# Reshaping a nanobody's interface with a GNAT acetyltransferase

The target, a GNAT-family acetyltransferase from Erysipelothrix (possibly one domain of it): MITIQTTTIEQVLPIRHKAMYPDGPITLAQTEDDLHATHYGLFIDQQCLSVITAVDHDDTIQLRKFATLPSLQNQGYGSMLLSHVLSLYNGRIILNARTSKISYYKRFGFRQTNQTFTRNDIDYCIMEVLR

The starting binder, a 119-residue nanobody: QVQLVESGGGLVQAGGSLRLSCAASGSTSSIYLGGWYRQAPGKQRELVATIINNGATDYADSVKGRFTISRDNAKNTVYLQMNSLKPEDTAVYYCRHIYMRGTIGYEYWGQGTQVTVSS

Computed backbone of the complex, before any changes:
């Protein structure tokens, strides 16, 4: 059974770690916002496979740490989770997209802003959608 | 009770094209995720393509540029257009539909259709 639900940081961290920081300590997967953020997961048979975190910045929701287990990527699970979470919020929603993922996020209605930055030699663009 | 029926498989020469269809029977809402998977003899089932309710698609690297997934919500049908077929595409192709009711997803699989690509 597939379910999408809010979940805990304890469920989220292993998924972030495996997908985003596999060669480093799990503490790299943590953020300062995690205590007060809302965490979402997609589960199959009670196993968490894909996660995303929503941080409330008053009139803007920031989506962070969108990750799917490497062995289950490209099967639509991440897209299902993202589509569902977007349906839960109104107003301005933003995320930091790697340049290679801009076209992916555009399919969900995001557009590029003029805000860019580089971190650890990876280029990012802030993307936004108004709902 | 939802049942998925694949059609459109068969034998085709390398370089040829096939169009697979996967129609749902029974009373259902709109397709939330449609997908195609394939399994060659002695191999594990692998993803080919997915399409979700907002139209976003994803493809396995081995089929990008050659295969196109699409859907017709009025017919509860998902399609796979397969162009420039290679012998390596020979497999049983299975379709999957996921329907969401609130936060719960209901998954259905078809019985599979054989695609054979001759050299």
């Amino acid at each position: 059974m597939i379910t999408i639900q809010t979940t805990t940081i304890e469920q989220v961290l292993p998924i972030r770690h495996k997908a985003m920081y596999p060669d480093g300590p799990i503490t790299l997967a943590q953020t300062e916002d995690d205590l007060h953020a809302t965490h979402y997961g997609l589960f199959i048979d009670q196993q968490c496979l894909s996660v995303i975190t929503a941080v409330d910045h008053d009139d803007t929701i920031q989506l962070r740490k969108f990750a799917t287990l490497p062995s289950l990527q490209n099967q639509g699970y991440g897209s299902m989770l993202l589509s569902h979470v977007l349906s839960l919020y109104n107003g301005r929603i933003i995320l930091n997209a790697r340049t290679s993922k801009i076209s992916y996020y555009k399919r969900f209605g995001f557009r590029q802003t003029n805000q860019t930055f580089t971190r650890n030699d990876i280029d990012y663009c802030i993307m936004e959608v108004l709902r | 009770q939802v049942q998925l029926v694949e059609s459109g498989g068969g034998l085709v020469q390398a370089g040829g094209s096939l169009r697979l269809s996967c129609a749902a029977s029974g009373s259902t809402s709109s397709i939330y995720l449609g997908g195609w998977y394939r399994q060659a003899p002695g191999k594990q089932r692998e993803l080919v393509a997915t399409i979700i309710n907002n139209g976003a698609t994803d493809y396995a690297d081995s089929v990008k540029g050659r295969f196109t997934i699409s859907r017709d919500n009025a017919k509860n049908t998902v399609y796979l257009q397969m162009n420039s077929l290679k012998p390596e595409d020979t497999a049983v192709y299975y379709c999957r539909h996921i329907y969401m009711r609130g936060t719960i997803g209901y998954e259905y699989w078809g019985q599979g259709t054989q695609v054979t690509v001759s050299s």

Numbering is sequential along each chain and follows no antibody scheme. All structures and effects on binding are computed, not measured.

The site combines a target strand (I2 to I4), a loop (N74 to G76) and helical residues including M80, S83, R107 and F108. The binder's CDR3 pairs with the strand through backbone hydrogen bonds, CDR1 covers target M80, and CDR2 reaches target R107 and F108. Each step modifies the reference, meaning the best design so far, and is compared with it. Substitutions always refer to the binder.

## Step 1: N53D

N53D gives a binder predicted to be on par with the reference. In CDR2, N53 hydrogen-bonds to target S83, whereas the similarly sized but charged aspartate only grazes it. That bond therefore seems to contribute little. The starting design remains the reference.

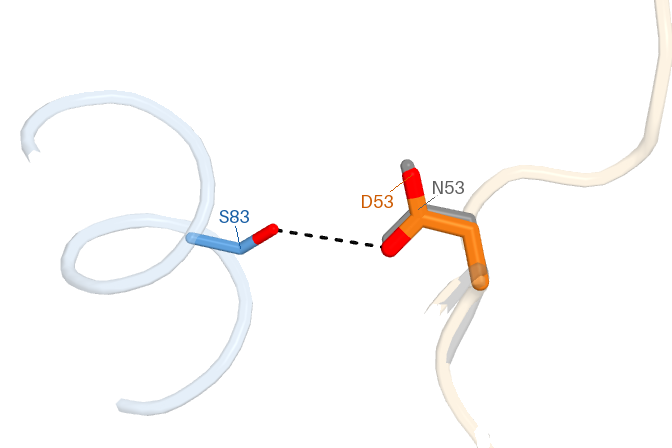
N53D beside target S83, with the old side chain in gray, the new one in orange and the target in blue. In every panel, a dashed line is a polar contact in that particular model; the text follows the consensus of the predictions, so the two can differ.

## Step 2: Y32F

Consider Y32F, which is predicted to improve binding. Removing the hydroxyl costs this CDR1 residue its hydrogen bond to the backbone of target M80, but the ring now rests against both M80 and S83. Binder N54 gains a hydrogen bond to the backbone of target R107, while binder N53 loses its bond to target S83. A nonpolar ring may sit better on this helix face. Y32F is carried forward.

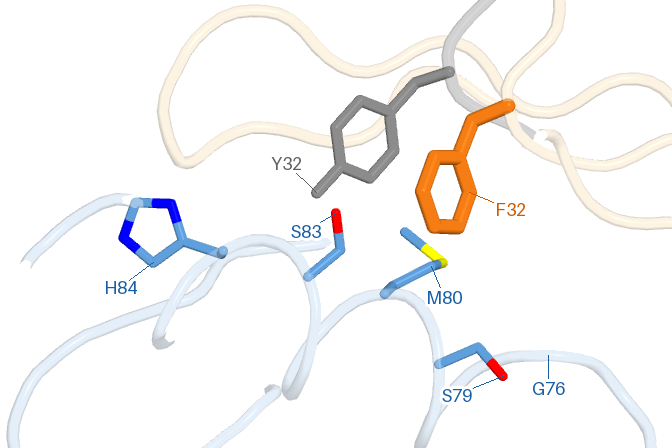
Y32F with target G76, S79, M80, S83 and H84.

## Step 3: A56S and R96G

The A56S/R96G variant looks, in the prediction, like a far worse binder than the reference. Beforehand, A56 in CDR2 touches target R107, and R96 in CDR3 hydrogen-bonds to target Y77 and the backbone of Q75. The variant cannot be placed reliably. Losing the arginine's bonds is a plausible cause, but neither substitution is tested alone. Both are dropped.

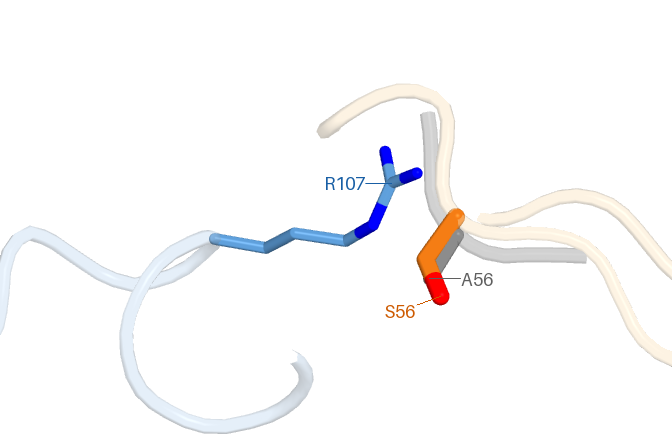
A56S near target R107, with the variant laid onto the earlier design's pose.

## Step 4: N53Y and T103G

With N53Y and T103G, predicted binding is tighter than the reference's. Binder N53 has no stable contact by now, and the tyrosine only brushes target S83 and F108. In CDR3, glycine keeps threonine's backbone hydrogen bond with target I4, which needs no side chain. Binder A56 loses its packing against target R107. These contacts do not explain the gain. Both substitutions are kept.

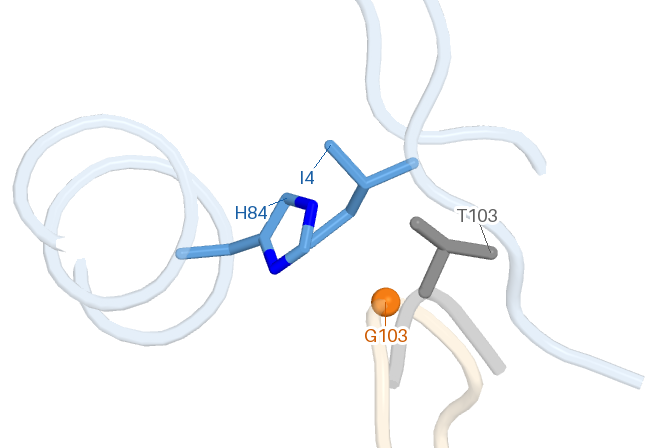
T103G with target I4 and H84.

## Step 5: F32Q

Consider F32Q, which is expected to weaken binding greatly. The phenyl ring spans target S79, M80 and S83, while glutamine reaches only M80. Binder L33, I98 and M100 gain contacts with target M80, I2 and I4, respectively, and binder L47 loses target N74. A flexible polar chain seems a poor replacement for the broad ring, so F32 stays.

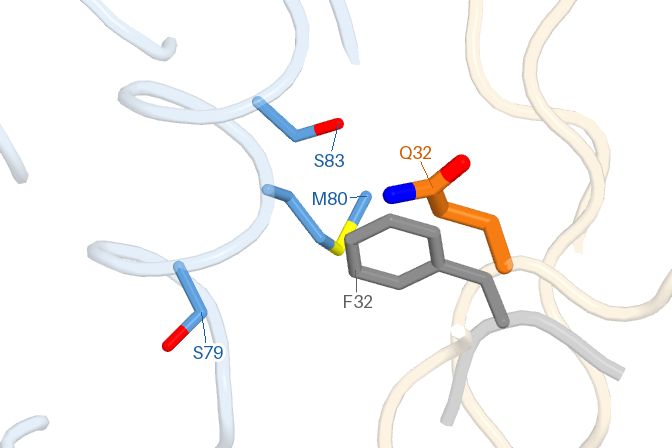
F32Q with target S79, M80 and S83.

## Step 6: A56Y and E107P

The modelled A56Y/E107P variant looks like a better binder than the reference. Alanine scarcely reaches target R107, but tyrosine lies against both Y104 and R107. In CDR3, proline exchanges glutamate's glancing contact with target Y77 for packing against the nonpolar target I2. Either substitution could supply the gain, and both enter the reference.

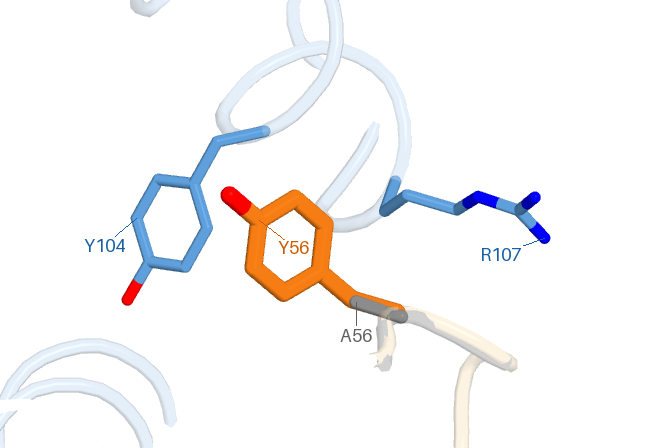
A56Y with target Y104 and R107.

## Step 7: G55N

G55N gives a binder predicted to be far looser than the reference. This CDR2 glycine lies just within reach of target R107, and the variant has no dependable placement. Glycine may permit a backbone turn or a close approach that a side chain obstructs. G55 is retained.

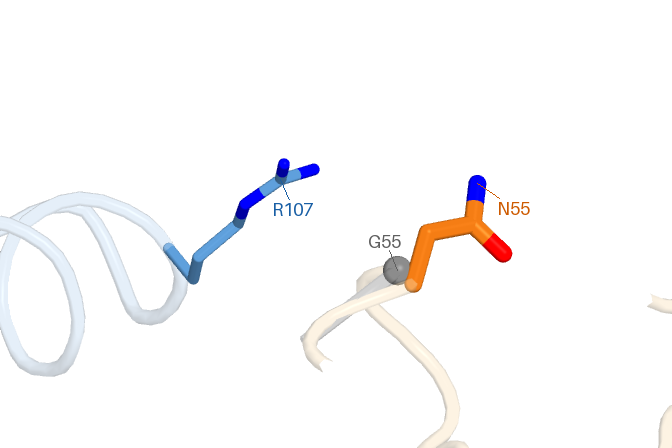
G55N near target R107, with the variant superimposed on the earlier design's pose.

## Step 8: Y56L and I98L

Consider Y56L with I98L, a pair predicted to worsen binding sharply. Binder L56 still contacts target Y104 and R107. In CDR3, however, I98 sits against target I2 and M80, whereas the differently branched leucine only skims I2. The binder shifts: its I52 leaves target S79 and F108, and its G102 loses a backbone hydrogen bond to target H84. Either change in shape might cause the shift. Neither is kept.

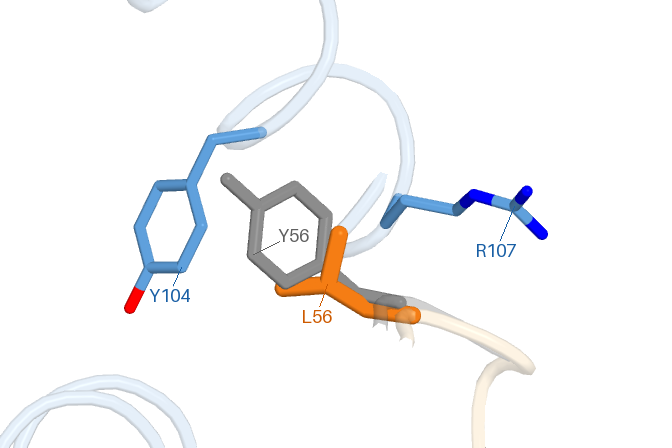
Y56L with target Y104 and R107.

## Step 9: F32L

The F32L variant is computed to be a far worse binder than the reference. Phenylalanine covers target S79, M80 and S83, but with leucine no trustworthy binding arrangement emerges. Since leucine is also nonpolar, the site seems to need the ring's size or flatness as well. The reference is unchanged.

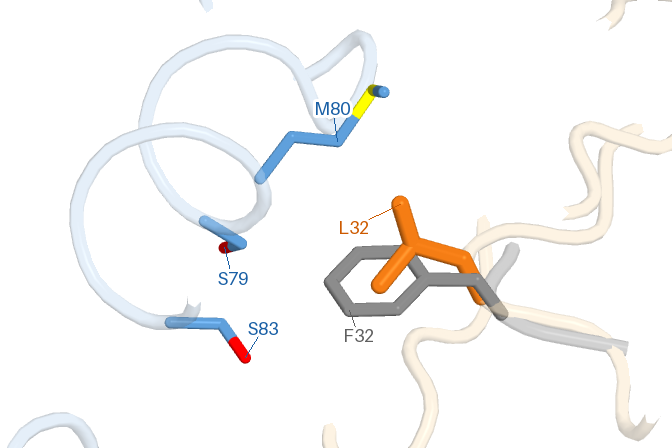
F32L with target S79, M80 and S83, the variant laid onto the earlier design's pose.

## Step 10: N54E

With N54E, expected binding is much looser than the reference's. In CDR2, N54 lies against target R107 and hydrogen-bonds with it, using backbone groups on both sides. Glutamate hardly meets R107, and binder G102 loses its bond to target H84. An opposite charge might seem attractive beside arginine, but glutamate's side chain is longer and cannot donate hydrogen bonds, which may spoil the fit. N54 stays.

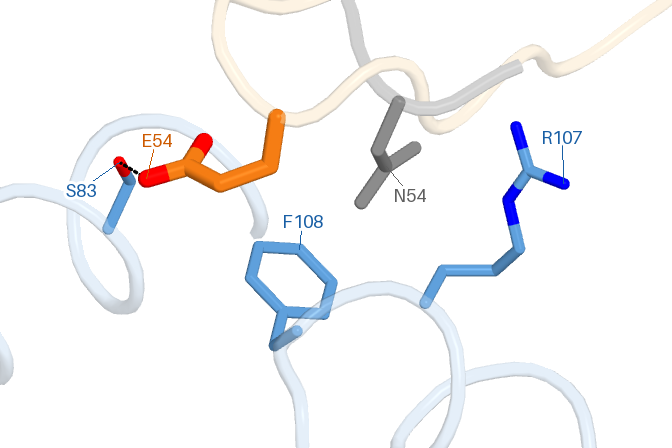
N54E with target S83, R107 and F108.

## Step 11: Y56W

Consider Y56W, which is predicted to strengthen binding. Tryptophan preserves tyrosine's contacts with target Y104 and R107 and extends to S103. Aromatic faces generally pack well against arginine and other rings, and the larger indole probably covers this patch more fully. W56 joins the reference.

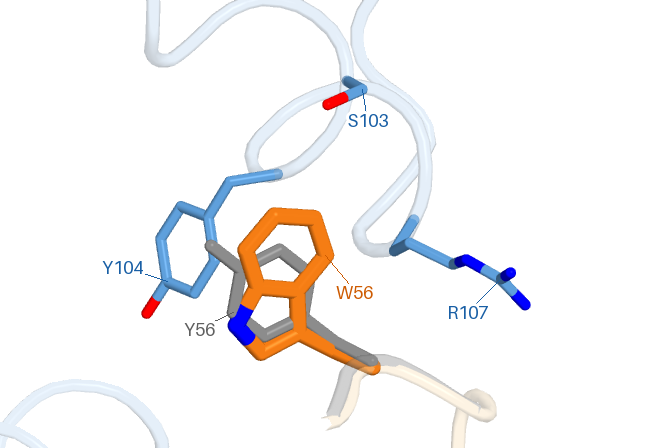
Y56W with target S103, Y104 and R107.

## Step 12: N54F and P107R

The N54F/P107R variant looks far worse than the reference in predicted binding. Its position on the target is uncertain, so its new contacts are unknown. Phenylalanine removes the amide beside target R107, while a long, charged arginine replaces the proline against target I2. Either could be costly, and both are discarded.

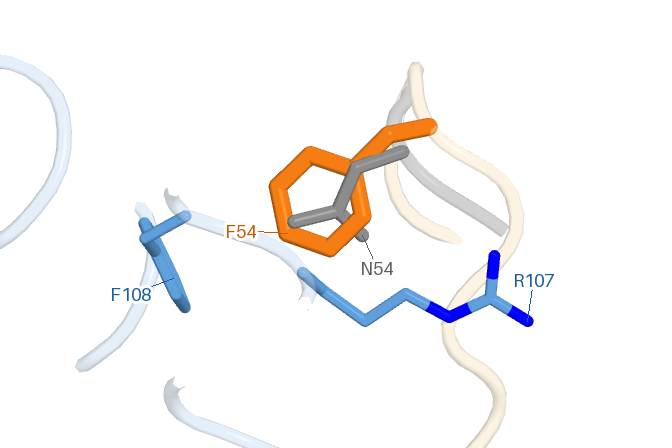
N54F with target R107 and F108.

## Step 13: F32E and N54T

F32E with N54T gives a binder predicted to be far looser than the reference. Binder E32 trades the ring's packing for a hydrogen bond to target S83. Binder T54 touches target R107 and F108 and still bonds through its own backbone, but loses the bond to R107's backbone. Elsewhere, binder L33 and M100 gain packing while L47 and I104 lose some. Earlier steps suggest that both substituted positions are sensitive. Neither substitution is kept.

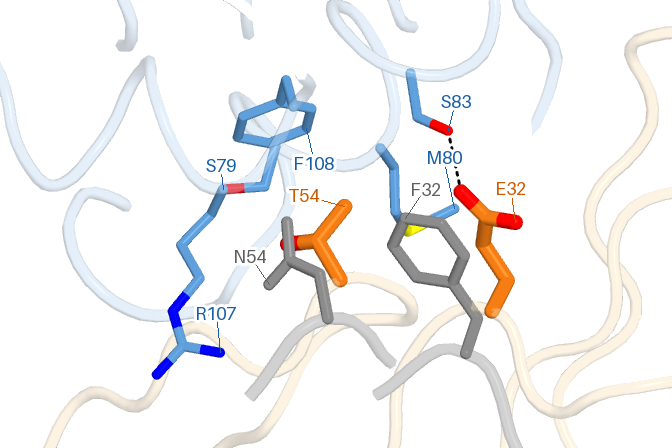
N54T and F32E with target S79, M80, S83, R107 and F108.

## Step 14: G55E

Consider G55E, which is computed to worsen binding greatly. Glycine lightly touches target R107, and the glutamate variant cannot be positioned reliably despite its complementary charge. As with asparagine, crowding or backbone strain is a reasonable guess. The reference stands.

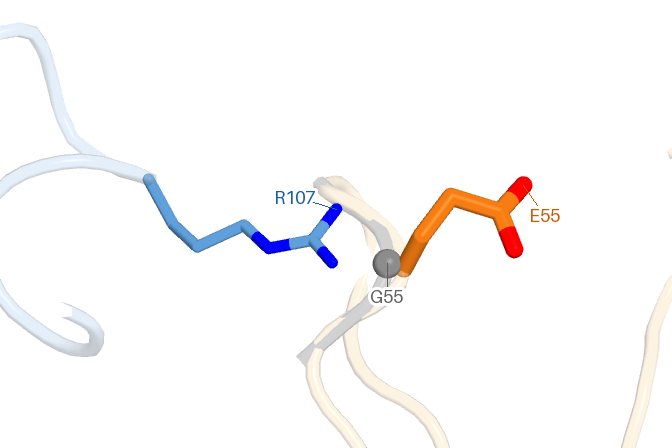
G55E near target R107, with the variant overlaid on the earlier design's pose.

## Step 15: G55P and G103D

The modelled G55P/G103D variant looks like a much worse binder than the reference. The original glycines sit beside target R107 and bond with target I4, respectively, but the variant's contacts cannot be assigned. Proline's rigid backbone may distort CDR2, although aspartate could also contribute. Both are dropped.

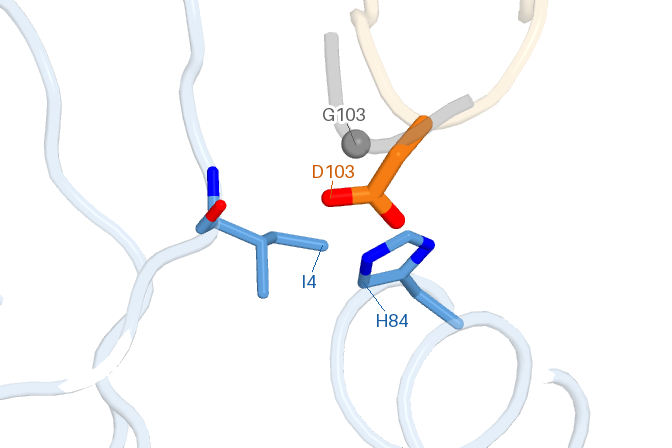
G103D with target I4 and H84, the variant laid onto the earlier design's pose.

## Step 16: G55N and M100L

With G55N and M100L, predicted binding is far looser than the reference's. Binder G55 borders target R107, and M100 in CDR3 rests on target M80. The variant again lacks a reliable placement. G55N alone causes a large predicted loss, so this says little about M100L. Neither is carried forward.

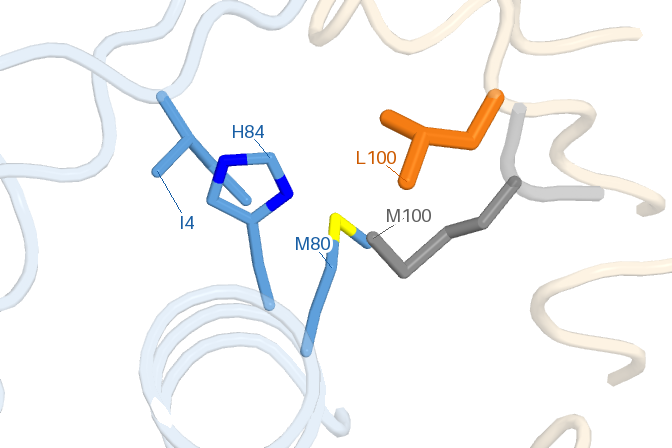
M100L with target I4, M80 and H84.

## What this target wants from a binder

The best design is the one from step 11, carrying Y32F, N53Y, A56W, T103G and E107P. It is predicted to bind far better than the start, and its interface is modelled with confidence.

Final sequence: QVQLVESGGGLVQAGGSLRLSCAASGSTSSIFLGGWYRQAPGKQRELVATIIYNGWTDYADSVKGRFTISRDNAKNTVYLQMNSLKPEDTAVYYCRHIYMRGGIGYPYWGQGTQVTVSS

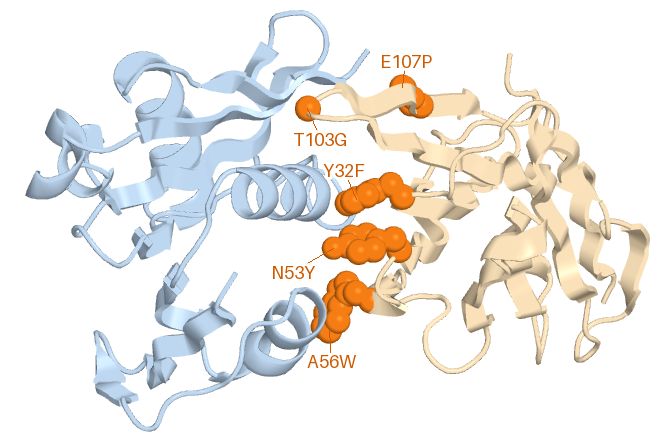
The final complex, with the target in pale blue, the binder in pale orange and side chains that differ from the start as orange spheres.

The predictions favor aromatic side chains on the target's helices: phenylalanine at binder position 32, across target S79, M80 and S83, and tryptophan at 56, across target S103, Y104 and R107. In CDR2 they also favor N54, hydrogen-bonded to target R107, and glycine at 55. Position 53 appears more tolerant.

In the favored design, binder G103 and G105 pair through their backbones with target I4 and I2. The nonpolar binder residues I98, M100, I104 and P107 cover target M1, I2 and M80. Binder R96 hydrogen-bonds to target Y77, and framework residues Y37 and L47 meet the target loop around Q75. The individual contributions of these contacts remain untested.

The predictions argue against replacing the ring at binder position 32 with a polar or aliphatic chain, adding a side chain at 55, or placing glutamate at 54 or 55 simply because target R107 is nearby.